The target is a TfoX/Sxy family protein from Spartinivicinus, possibly a single domain of it. The site is a largely helical surface with adjoining loops, where charged and hydrophobic side chains mix.

Target sequence: MTATSITSTNEFIQTVQQLLKPLGDIGGKQIFGGYGLQIAAKQFAIIRGTTIYFRVDDITRQKYLDKGMQPFSYASTKGIVKVKQYYEAPEELIKYPTLLVKWAKEAVDIVVNKT

Starting binder, an antibody Fv: VH: EVQLQQSGAELVKAGASVKLSCPASGLTVKDNPIHWVKQRPEQGLEWIGRILPEYGLIKFDPKFQGKATITADTSSNTAYLQLSSLTSEDTAVYYCARDDFLGMDYWGQGTTLTVSS VL: DIQMTQSSSSFSVSLGDRVTITCKATEDIYPFLAWYQQKPGSAPRLLISGVSKLQTGVPSRFSGSGSGKDYTLSITSLQTEDVATYYCQQLYSSVFTFGGGTKLEIK

Computed backbone of the complex, before any changes:
């Protein structure tokens, strides 16, 4: 990792993992289109570049939409594919760890309680 | 220039329904959240609800559930507020406003609704 | 739902005063708070978004601050045109509640 980019994807992943330690052991692995954050082997977020996408359900998605947030998406031969289960977290949350943890906990609760 | 040019004053009998309009120019209703706000005489602002026309998603304050209906017509670039079973409690000024996702930065001039017995 | 409380419904003020209006939320809403000014007979006007970001055309004597549940709108050196009612609003949840308003009156 170069010392010239404090916003590089690897530095960002490490920063987010550190900020989210109050939730427990935050794991992760490379996935298609990004880096998947995991807790208890369940993916609750995707990181791409310096953007976090949190797992949502029909209830929690509402506040993301109200803030103009977009779903995780990727290009395919058939056009843009939108993954409605993951929405971009507002950029402001990175600066305010207590609120970031609150939104991340909602995502964790969705994937942990989905049995 | 963005404008929300609300319909004119309404005088309606108790028990009836009314549909207030919020035609927009300088913005596309489909792409913008539209909110409705009630203000009774000498009272504060009450948020009624909003529509996200792109998604067809509508949310209300619980106290307006069953009273208010919010719609948007993208072909006429107009948002609507319908109020049912009108009572004297519904006498108020009703505003529509565009939300830029951080605040309601453009407001209509308001429509005065008077409910008569 | 998140309730917004403005503890003072009115202030008697004099020109040139420093005026501080407070707003308290029942939950942490940072930074999703806006302030509005409303003069009699007119629609509200957005003054501040994101707690502290002044809208275009808003005089620099207005400022916003706060975090967590507690927020403040300040006016340094009150002018005649600042006599109005001021509302806070949370935009954290999908039920966009307003505070009860604080009216400034010249004494």
């Amino acid at each position: 990792m170069t010392a010239t980019s404090i916003t590089s994807t690897n530095e960002f992943i490490q920063t987010v993992q550190q900020l989210l330690k109050p939730l427990g052991d935050i794991g992760g692995k490379q996935i298609f289109g990004g880096y998947g954050l995991q807790i208890a082997a369940k993916q609750f977020a995707i990181i791409r570049g310096t953007t976090i996408y949190f797992r949502v359900d029909d209830i929690t998605r509402q506040k993301y939409l109200d803030k103009g947030m977009q779903p995780f998406s990727y290009a395919s031969t058939k056009g843009i594919v939108k993954v409605k289960q993951y929405y971009e977290a507002p950029e402001e949350l990175i600066k305010y760890p207590t609120l970031l943890v609150k939104w991340a906990k909602e995502a964790v609760d969705i994937v942990v309680n989905k049995t | 220039e963005v404008q929300l040019q609300q319909s004119g004053a309404e005088l309606v009998k108790a028990g009836a329904s009314v549909k207030l309009s919020c035609p927009a120019s300088g913005l596309t209703v489909k792409d913008n959240p539209i909110h409705w706000v009630k203000q009774r005489p000498e009272q504060g602002l009450e948020w009624i609800g909003r529509i996200l026309p792109e998604y067809g998603l509508i949310k209300f304050d619980p106290k307006f559930q069953g009273k208010a209906t919010i719609t948007a017509d993208t072909s006429s670039n107009t948002a609507y507020l319908q109020l049912s079973s009108l009572t004297s409690e519904d006498t108020a000024v009703y505003y529509c406003a565009r939300d830029d996702f951080l605040g309601m930065d453009y407001w209509g001039q308001g429509t005065t609704l008077t409910v008569s017995s | 739902d998140i309730q917004m409380t403005q503890s003072s419904s009115s202030f008697s003020v004099s020109l040139g005063d420093r005026v501080t209006i407070t707003c308290k939320a029942t939950e942490d809403i940072y930074p999703f708070l806006a302030w509005y000014q409303q003069k009699p007979g007119s629609a509200p006007r957005l003054l501040i978004s994101g707690v502290s970001k002044l809208q275009t055309g808003v005089p620099s004597r207005f400022s916003g601050s706060g975090s967590g549940k507690d927020y403040t709108l300040s006016i340094t050196s009150l002018q005649t045109e600042d006599v109005a009612t001021y509302y806070c609003q949370q935009l954290y949840s999908s039920v966009f509640t307003f505070g009860g308003g604080t009216k400034l009156e010249i004494k």

All structures and binding outcomes here come from computation; none is measured. Numbering runs sequentially along each chain, and binder residues are marked heavy or light. Each design is built on and compared with the reference, the best so far, initially the starting binder.

## Design 1

Heavy Leu52 rests against target Leu65, and light Tyr30 against target Tyr96. Does heavy p.Leu52Val + light p.Tyr30Asp leave binding intact?

Prediction: No, it severely impairs binding. No reliable pose emerges. Both side chains shrink, so lost packing is plausible, but their effects cannot be separated.

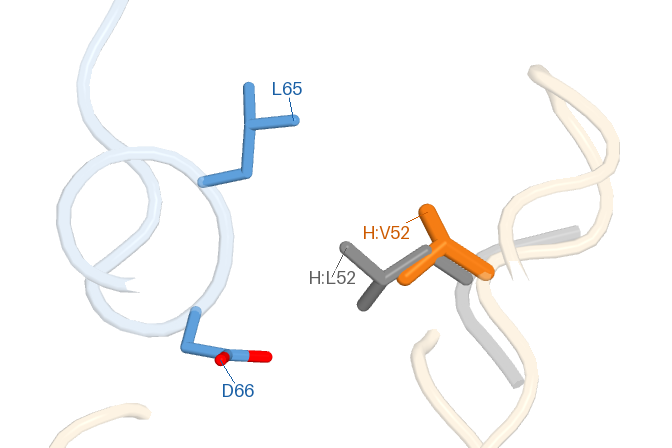
Heavy p.Leu52Val is overlaid on the reference pose near target Leu65 and Asp66, with the old side chain gray, the new orange and target residues blue. Each close-up shows one of several predicted models, with close polar atoms joined by dashes; the description keeps to bonds found in a majority of the models.

## Design 2

Heavy Leu52 touches target Leu65, while light Pro31 meets target Glu92. Rate heavy p.Leu52Val + light p.Pro31Asp: helps, hurts, or neutral?

Prediction: Hurts badly. The binder's placement is uncertain. Aspartate may repel target Glu92, though the valine could also be responsible.

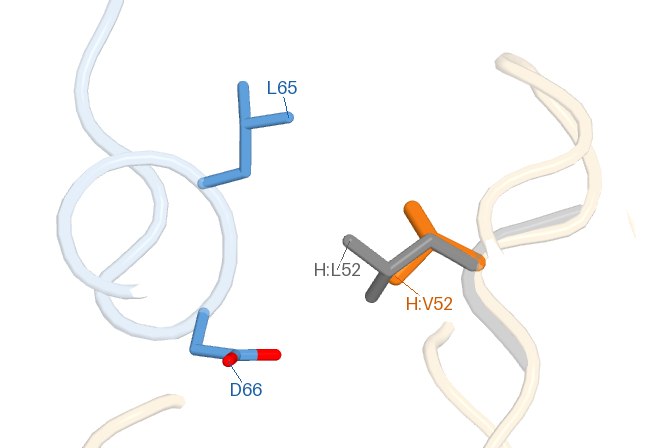
Heavy p.Leu52Val is overlaid on the reference pose beside target Leu65 and Asp66.

## Design 3

Heavy Asp99, in CDR-H3, makes no consistent target contact. Does heavy p.Asp99Leu hurt binding?

Prediction: Yes, greatly. No dependable pose results, and the contacts do not explain why.

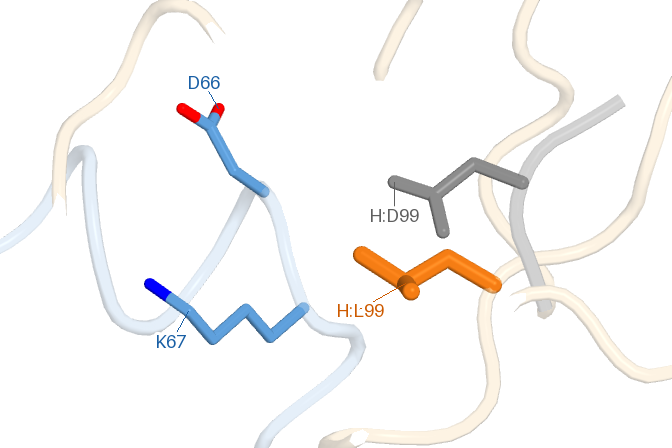
Heavy p.Asp99Leu appears with target Asp66 and Lys67.

## Design 4

Heavy Phe101, also in CDR-H3, lies against target Asp66, Lys67 and Gly68. Would I regret ordering heavy p.Phe101Lys?

Prediction: Probably; binding gets far worse. The complex is unresolved. In this setting, lysine may be unable to replace the ring's broad packing surface.

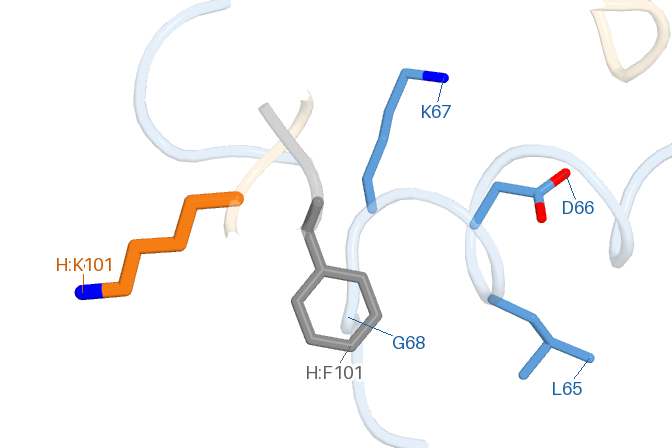
Heavy p.Phe101Lys is overlaid on the reference pose near target Leu65 through Gly68.

## Design 5

Light Tyr92 packs against target Leu99 and Trp103, hydrogen-bonding to the latter and, through backbone, to target Lys67. Heavy Leu52 touches target Leu65. Does heavy p.Leu52Val + light p.Tyr92Gln leave binding intact?

Prediction: No, binding falls sharply. The new contacts are unknown. Glutamine can hydrogen-bond but lacks an aromatic face, a possible cost that cannot be separated from the valine's.

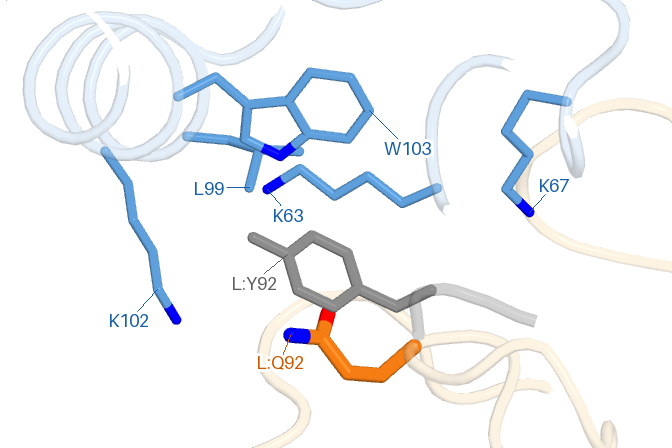
Light p.Tyr92Gln appears with target Lys67, Leu99 and Trp103.

## Design 6

Light Ser94, in CDR-L3, hydrogen-bonds to target Asp66. Rate light p.Ser94Arg: helps, hurts, or neutral?

Prediction: Hurts severely. No convincing pose forms despite the complementary charge, perhaps because arginine is too long for this space.

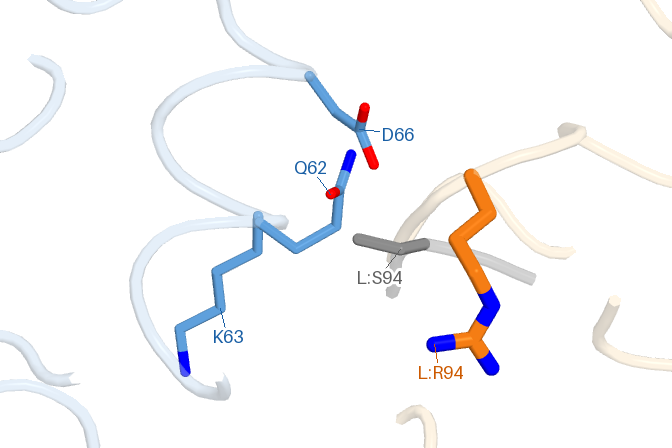
Light p.Ser94Arg appears with target Gln62, Lys63 and Asp66.

## Design 7

Heavy Phe101 covers target Asp66 through Gly68. Does heavy p.Phe101Trp hurt binding?

Prediction: Yes, by a wide margin. The binder cannot be placed reliably. Aromatic character alone seems insufficient, and the larger ring may fit poorly.

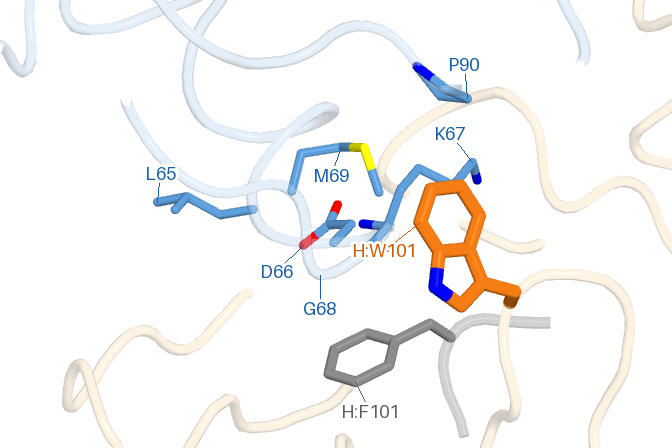
Heavy p.Phe101Trp appears with target Leu65 through Met69 and Pro90.

## Design 8

Heavy Leu52 and Phe101 together span target Leu65 through Gly68. Would I regret ordering heavy p.Leu52Ala + heavy p.Phe101Tyr?

Prediction: Probably; binding is much weaker. The pose is uncertain. Alanine removes hydrophobic bulk and tyrosine adds a hydroxyl to accommodate; either could matter.

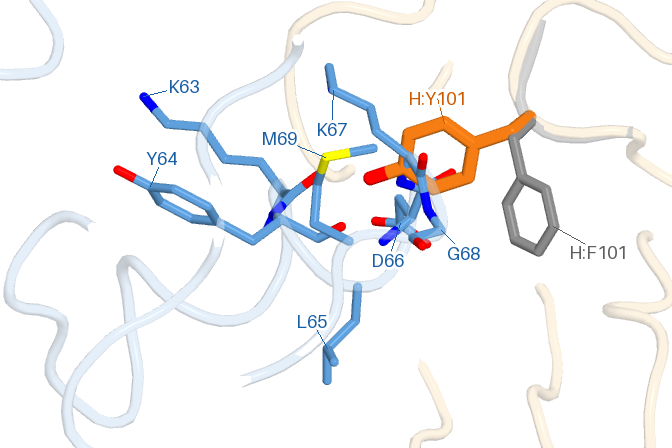
Heavy p.Phe101Tyr is overlaid on the reference pose near target Lys63 through Met69.

## Design 9

Light Phe96, in CDR-L3, sits against target Asp66. Does light p.Phe96Asp leave binding intact?

Prediction: No, it greatly impairs binding. No trustworthy complex emerges. The mutation likely trades packing for repulsion between two carboxylates.

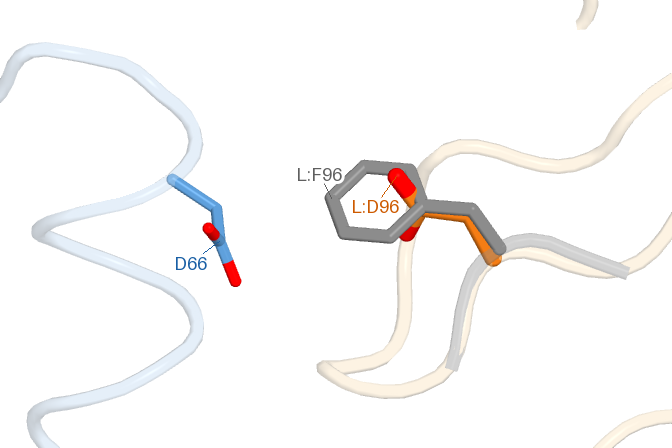
Light p.Phe96Asp is overlaid on the reference pose beside target Asp66.

## Design 10

Heavy Phe101 contacts target Asp66 through Gly68, while light Asp28 only grazes target Thr98 and Leu99. Rate heavy p.Phe101Leu + light p.Asp28Gln: helps, hurts, or neutral?

Prediction: Hurts badly. The arrangement is unresolved. Losing the flat ring is a plausible cause, but neither mutation is tested alone.

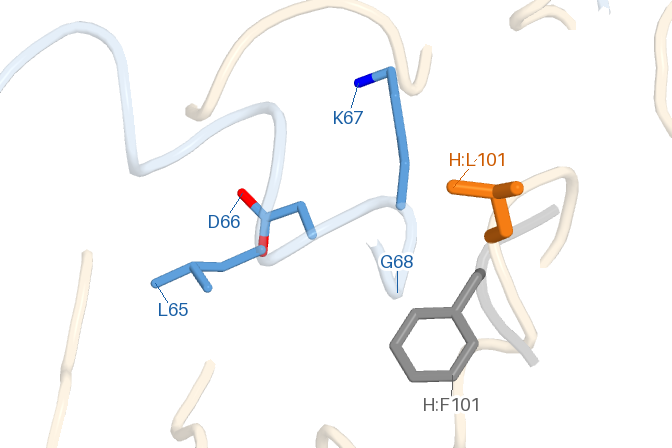
Heavy p.Phe101Leu is overlaid on the reference pose near target Leu65 through Gly68.

## Design 11

Light Ser94 offers a hydrogen bond to target Asp66. Does light p.Ser94Lys hurt binding?

Prediction: Yes, severely. As with arginine, no clear pose results, suggesting that small size matters more here than positive charge.

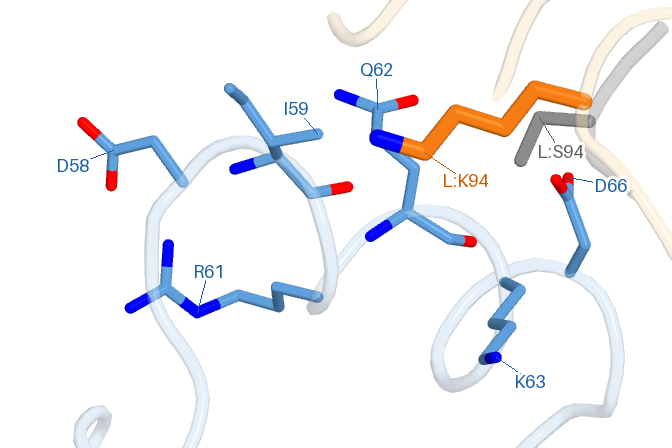
Light p.Ser94Lys is overlaid on the reference pose near target Gln62, Lys63 and Asp66.

## Design 12

In CDR-L1, light Glu27 forms a salt bridge with target Lys102, and light Phe32 leans on target Lys67 and Pro90. Would I regret ordering light p.Glu27Tyr + light p.Phe32Asp?

Prediction: Probably; binding drops steeply. Without a reliable pose, the lost charge pair and lost ring both remain suspects. The starting binder is still the reference.

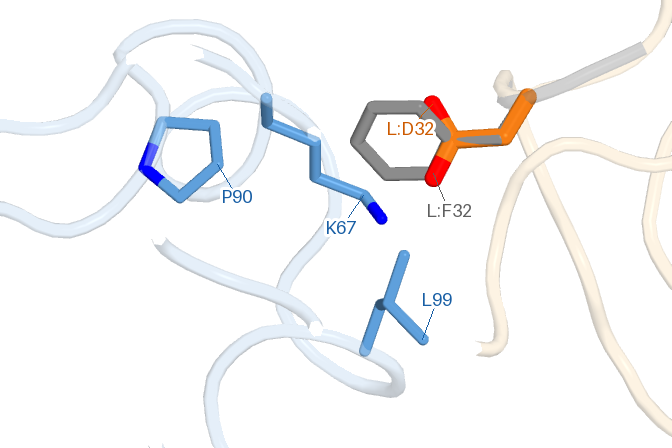
Light p.Phe32Asp is overlaid on the reference pose near target Lys67, Pro90 and Leu99.

## Design 13

Light Leu91, in CDR-L3, makes a backbone hydrogen bond to target Lys67. Does light p.Leu91Asn leave binding intact?

Prediction: Yes, and it improves it. The backbone bond persists, light Asp28 now packs against target Leu99, and heavy Phe101 loses contact with target Asp66. These changes offer no clear explanation, so the benefit may be indirect, through loop shape. This design becomes the reference.

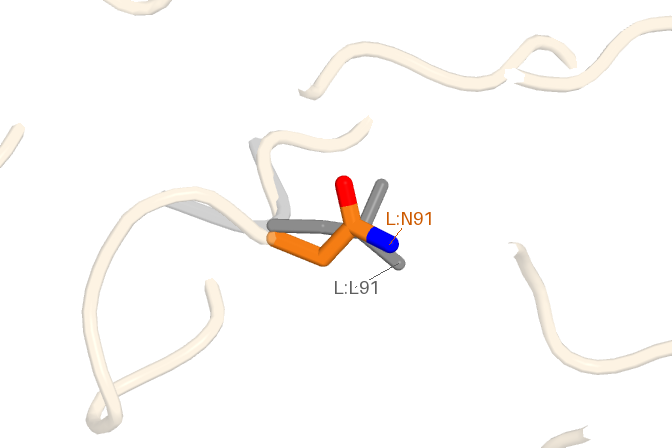
Light p.Leu91Asn is shown with no target residue close enough to draw.

## Design 14

In the new reference, heavy Asp99 still lacks a steady target partner, and heavy Phe101 touches target Lys67 and Gly68. Rate heavy p.Asp99Leu + heavy p.Phe101Lys: helps, hurts, or neutral?

Prediction: Helps greatly. The pose shifts, and heavy Leu99 settles against target Lys67 and Gly68. Heavy Lys101 makes a backbone-to-backbone hydrogen bond with target Gly68, lies along target Met69 and Glu88, and forms a salt bridge with the latter.

Heavy Asp31 gains a backbone hydrogen bond to target Gln70 and a salt bridge with target Lys82, while heavy Glu54 pairs with target Lys84. In exchange, heavy Arg50 loses its bond to target Gln62, and light Glu27 and Asp28 release target Lys102 and Leu99, respectively.

Leucine seems to take over the ring's packing role, freeing lysine to reach an acidic partner. Each mutation alone is predicted to harm the starting binder, which suggests cooperation, although light Asn91 is now present and may contribute. Both mutations are carried into the reference.

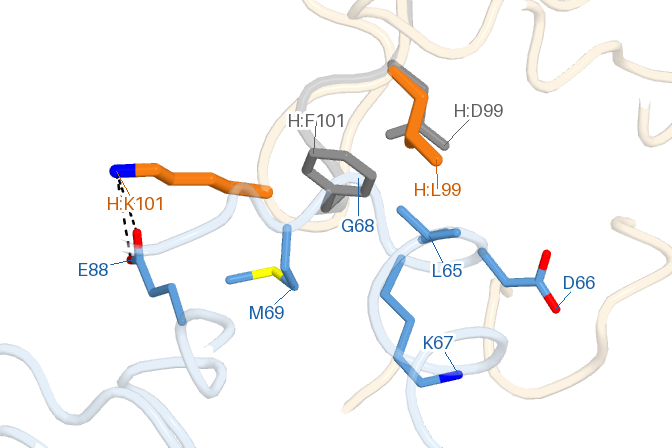
Heavy p.Asp99Leu + heavy p.Phe101Lys appears near target Lys67, Gly68, Met69 and Glu88, with the old binder overlaid on the new pose.

## Design 15

Heavy Asp100 brushes target Gly68, and light Gly50, in CDR-L2, just reaches target Glu92. Does heavy p.Asp100Gly + light p.Gly50Glu hurt binding?

Prediction: Yes, greatly. Light Glu50 presses against the like-charged target Glu92. Heavy Lys101 loses target Met69, and heavy Leu102 loses its packing and backbone bond with target Lys67. New packing elsewhere, including heavy Leu57 against target Gln62, apparently cannot compensate. Repulsion, a more flexible CDR-H3, or both may be responsible. The reference stays.

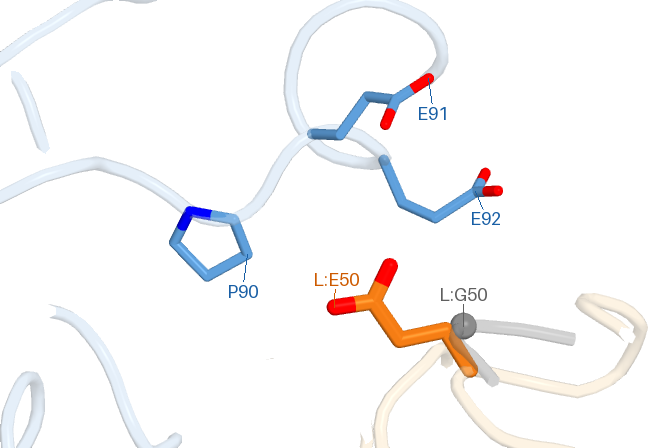
Light p.Gly50Glu appears with target Pro90, Glu91 and Glu92.

## Design 16

Heavy Asp31, in CDR-H1, bonds to target Gln70 and Lys82, while light Tyr30 rests on target Tyr96. Would I regret ordering heavy p.Asp31Gly + light p.Tyr30Gly?

Prediction: Probably; binding gets worse. The glycines only skim target Gln70 and Tyr96. Heavy Leu102 gains packing with target Met69, and light Pro31 with target Tyr96, but the combined loss of polar bonds and aromatic surface likely outweighs this. Neither mutation is kept.

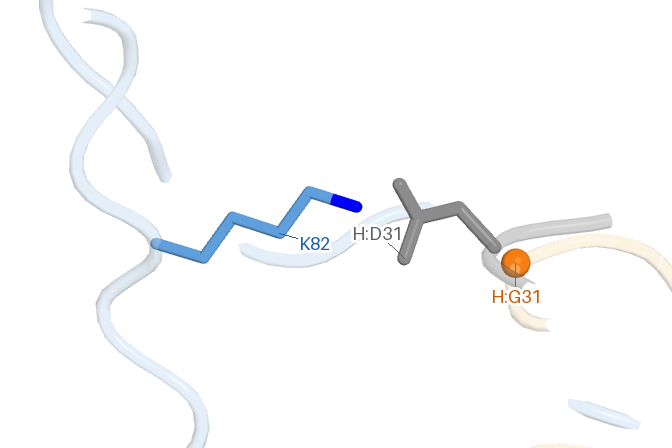
Heavy p.Asp31Gly appears with target Lys82.

## Design 17

Heavy Arg50, in CDR-H2, forms a salt bridge with target Asp66. Heavy Lys101 forms one with target Glu88 and also contacts target Gly68 and Met69. Does heavy p.Arg50Leu + heavy p.Lys101Tyr leave binding intact?

Prediction: No, it impairs binding. Heavy Leu50 finds no lasting partner. Heavy Tyr101 keeps the packing and backbone bond and adds a hydrogen bond to the backbone of target Glu91. Among other shifts, heavy Lys59 pairs with target Asp66 and heavy Asp31 loses its bond to target Gln70. Removing both original salt bridges probably matters, though their shares are unknown. The reference stays.

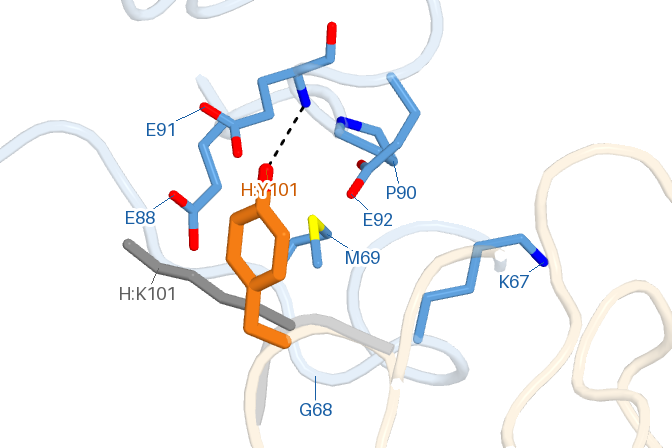
Heavy p.Lys101Tyr appears with target Gly68, Met69, Glu88 and Glu91.

## The overall result

Design 14 is the best, with a confidently modelled interface and far better predicted binding than the start. It carries heavy p.Asp99Leu + heavy p.Phe101Lys + light p.Leu91Asn.

Final sequence: VH: EVQLQQSGAELVKAGASVKLSCPASGLTVKDNPIHWVKQRPEQGLEWIGRILPEYGLIKFDPKFQGKATITADTSSNTAYLQLSSLTSEDTAVYYCARLDKLGMDYWGQGTTLTVSS VL: DIQMTQSSSSFSVSLGDRVTITCKATEDIYPFLAWYQQKPGSAPRLLISGVSKLQTGVPSRFSGSGSGKDYTLSITSLQTEDVATYYCQQNYSSVFTFGGGTKLEIK

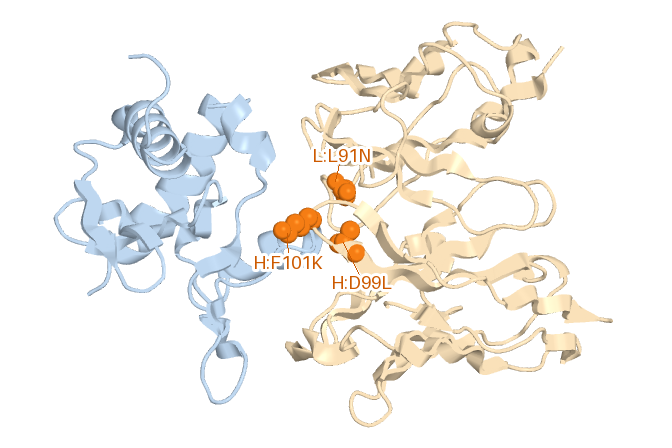
The final complex shows the target in pale blue and the binder in pale orange, with side chains that differ from the start as orange spheres.

## What this target wants

The predictions favor a binder centered on target Lys67 and Gly68. Heavy Leu99, heavy Leu102 and light Phe32 supply hydrophobic packing there, while heavy Lys101 and Leu102 and light Asn91 and Tyr92 supply backbone hydrogen bonds. A long, positive side chain at heavy 101 reaches target Glu88, but is favored only in the company of heavy Leu99 and light Asn91.

Around this center, the favored design matches charges: heavy Asp31 and Glu54 meet target Lys82 and Lys84, heavy Arg50 meets target Asp66, and light Lys53 meets target Glu91. Hydrophobic and aromatic side chains complete the fit, with heavy Leu52 and Tyr55 on target Leu65 and light Tyr30 on target Tyr96.

The predictions disfavor long, basic residues in place of light Ser94 and an acid facing target Asp66. Less certainly, because the evidence comes from paired mutations, they also disfavor acids near target Glu92, trimming the packing side chains, and removing the final interface's salt bridges.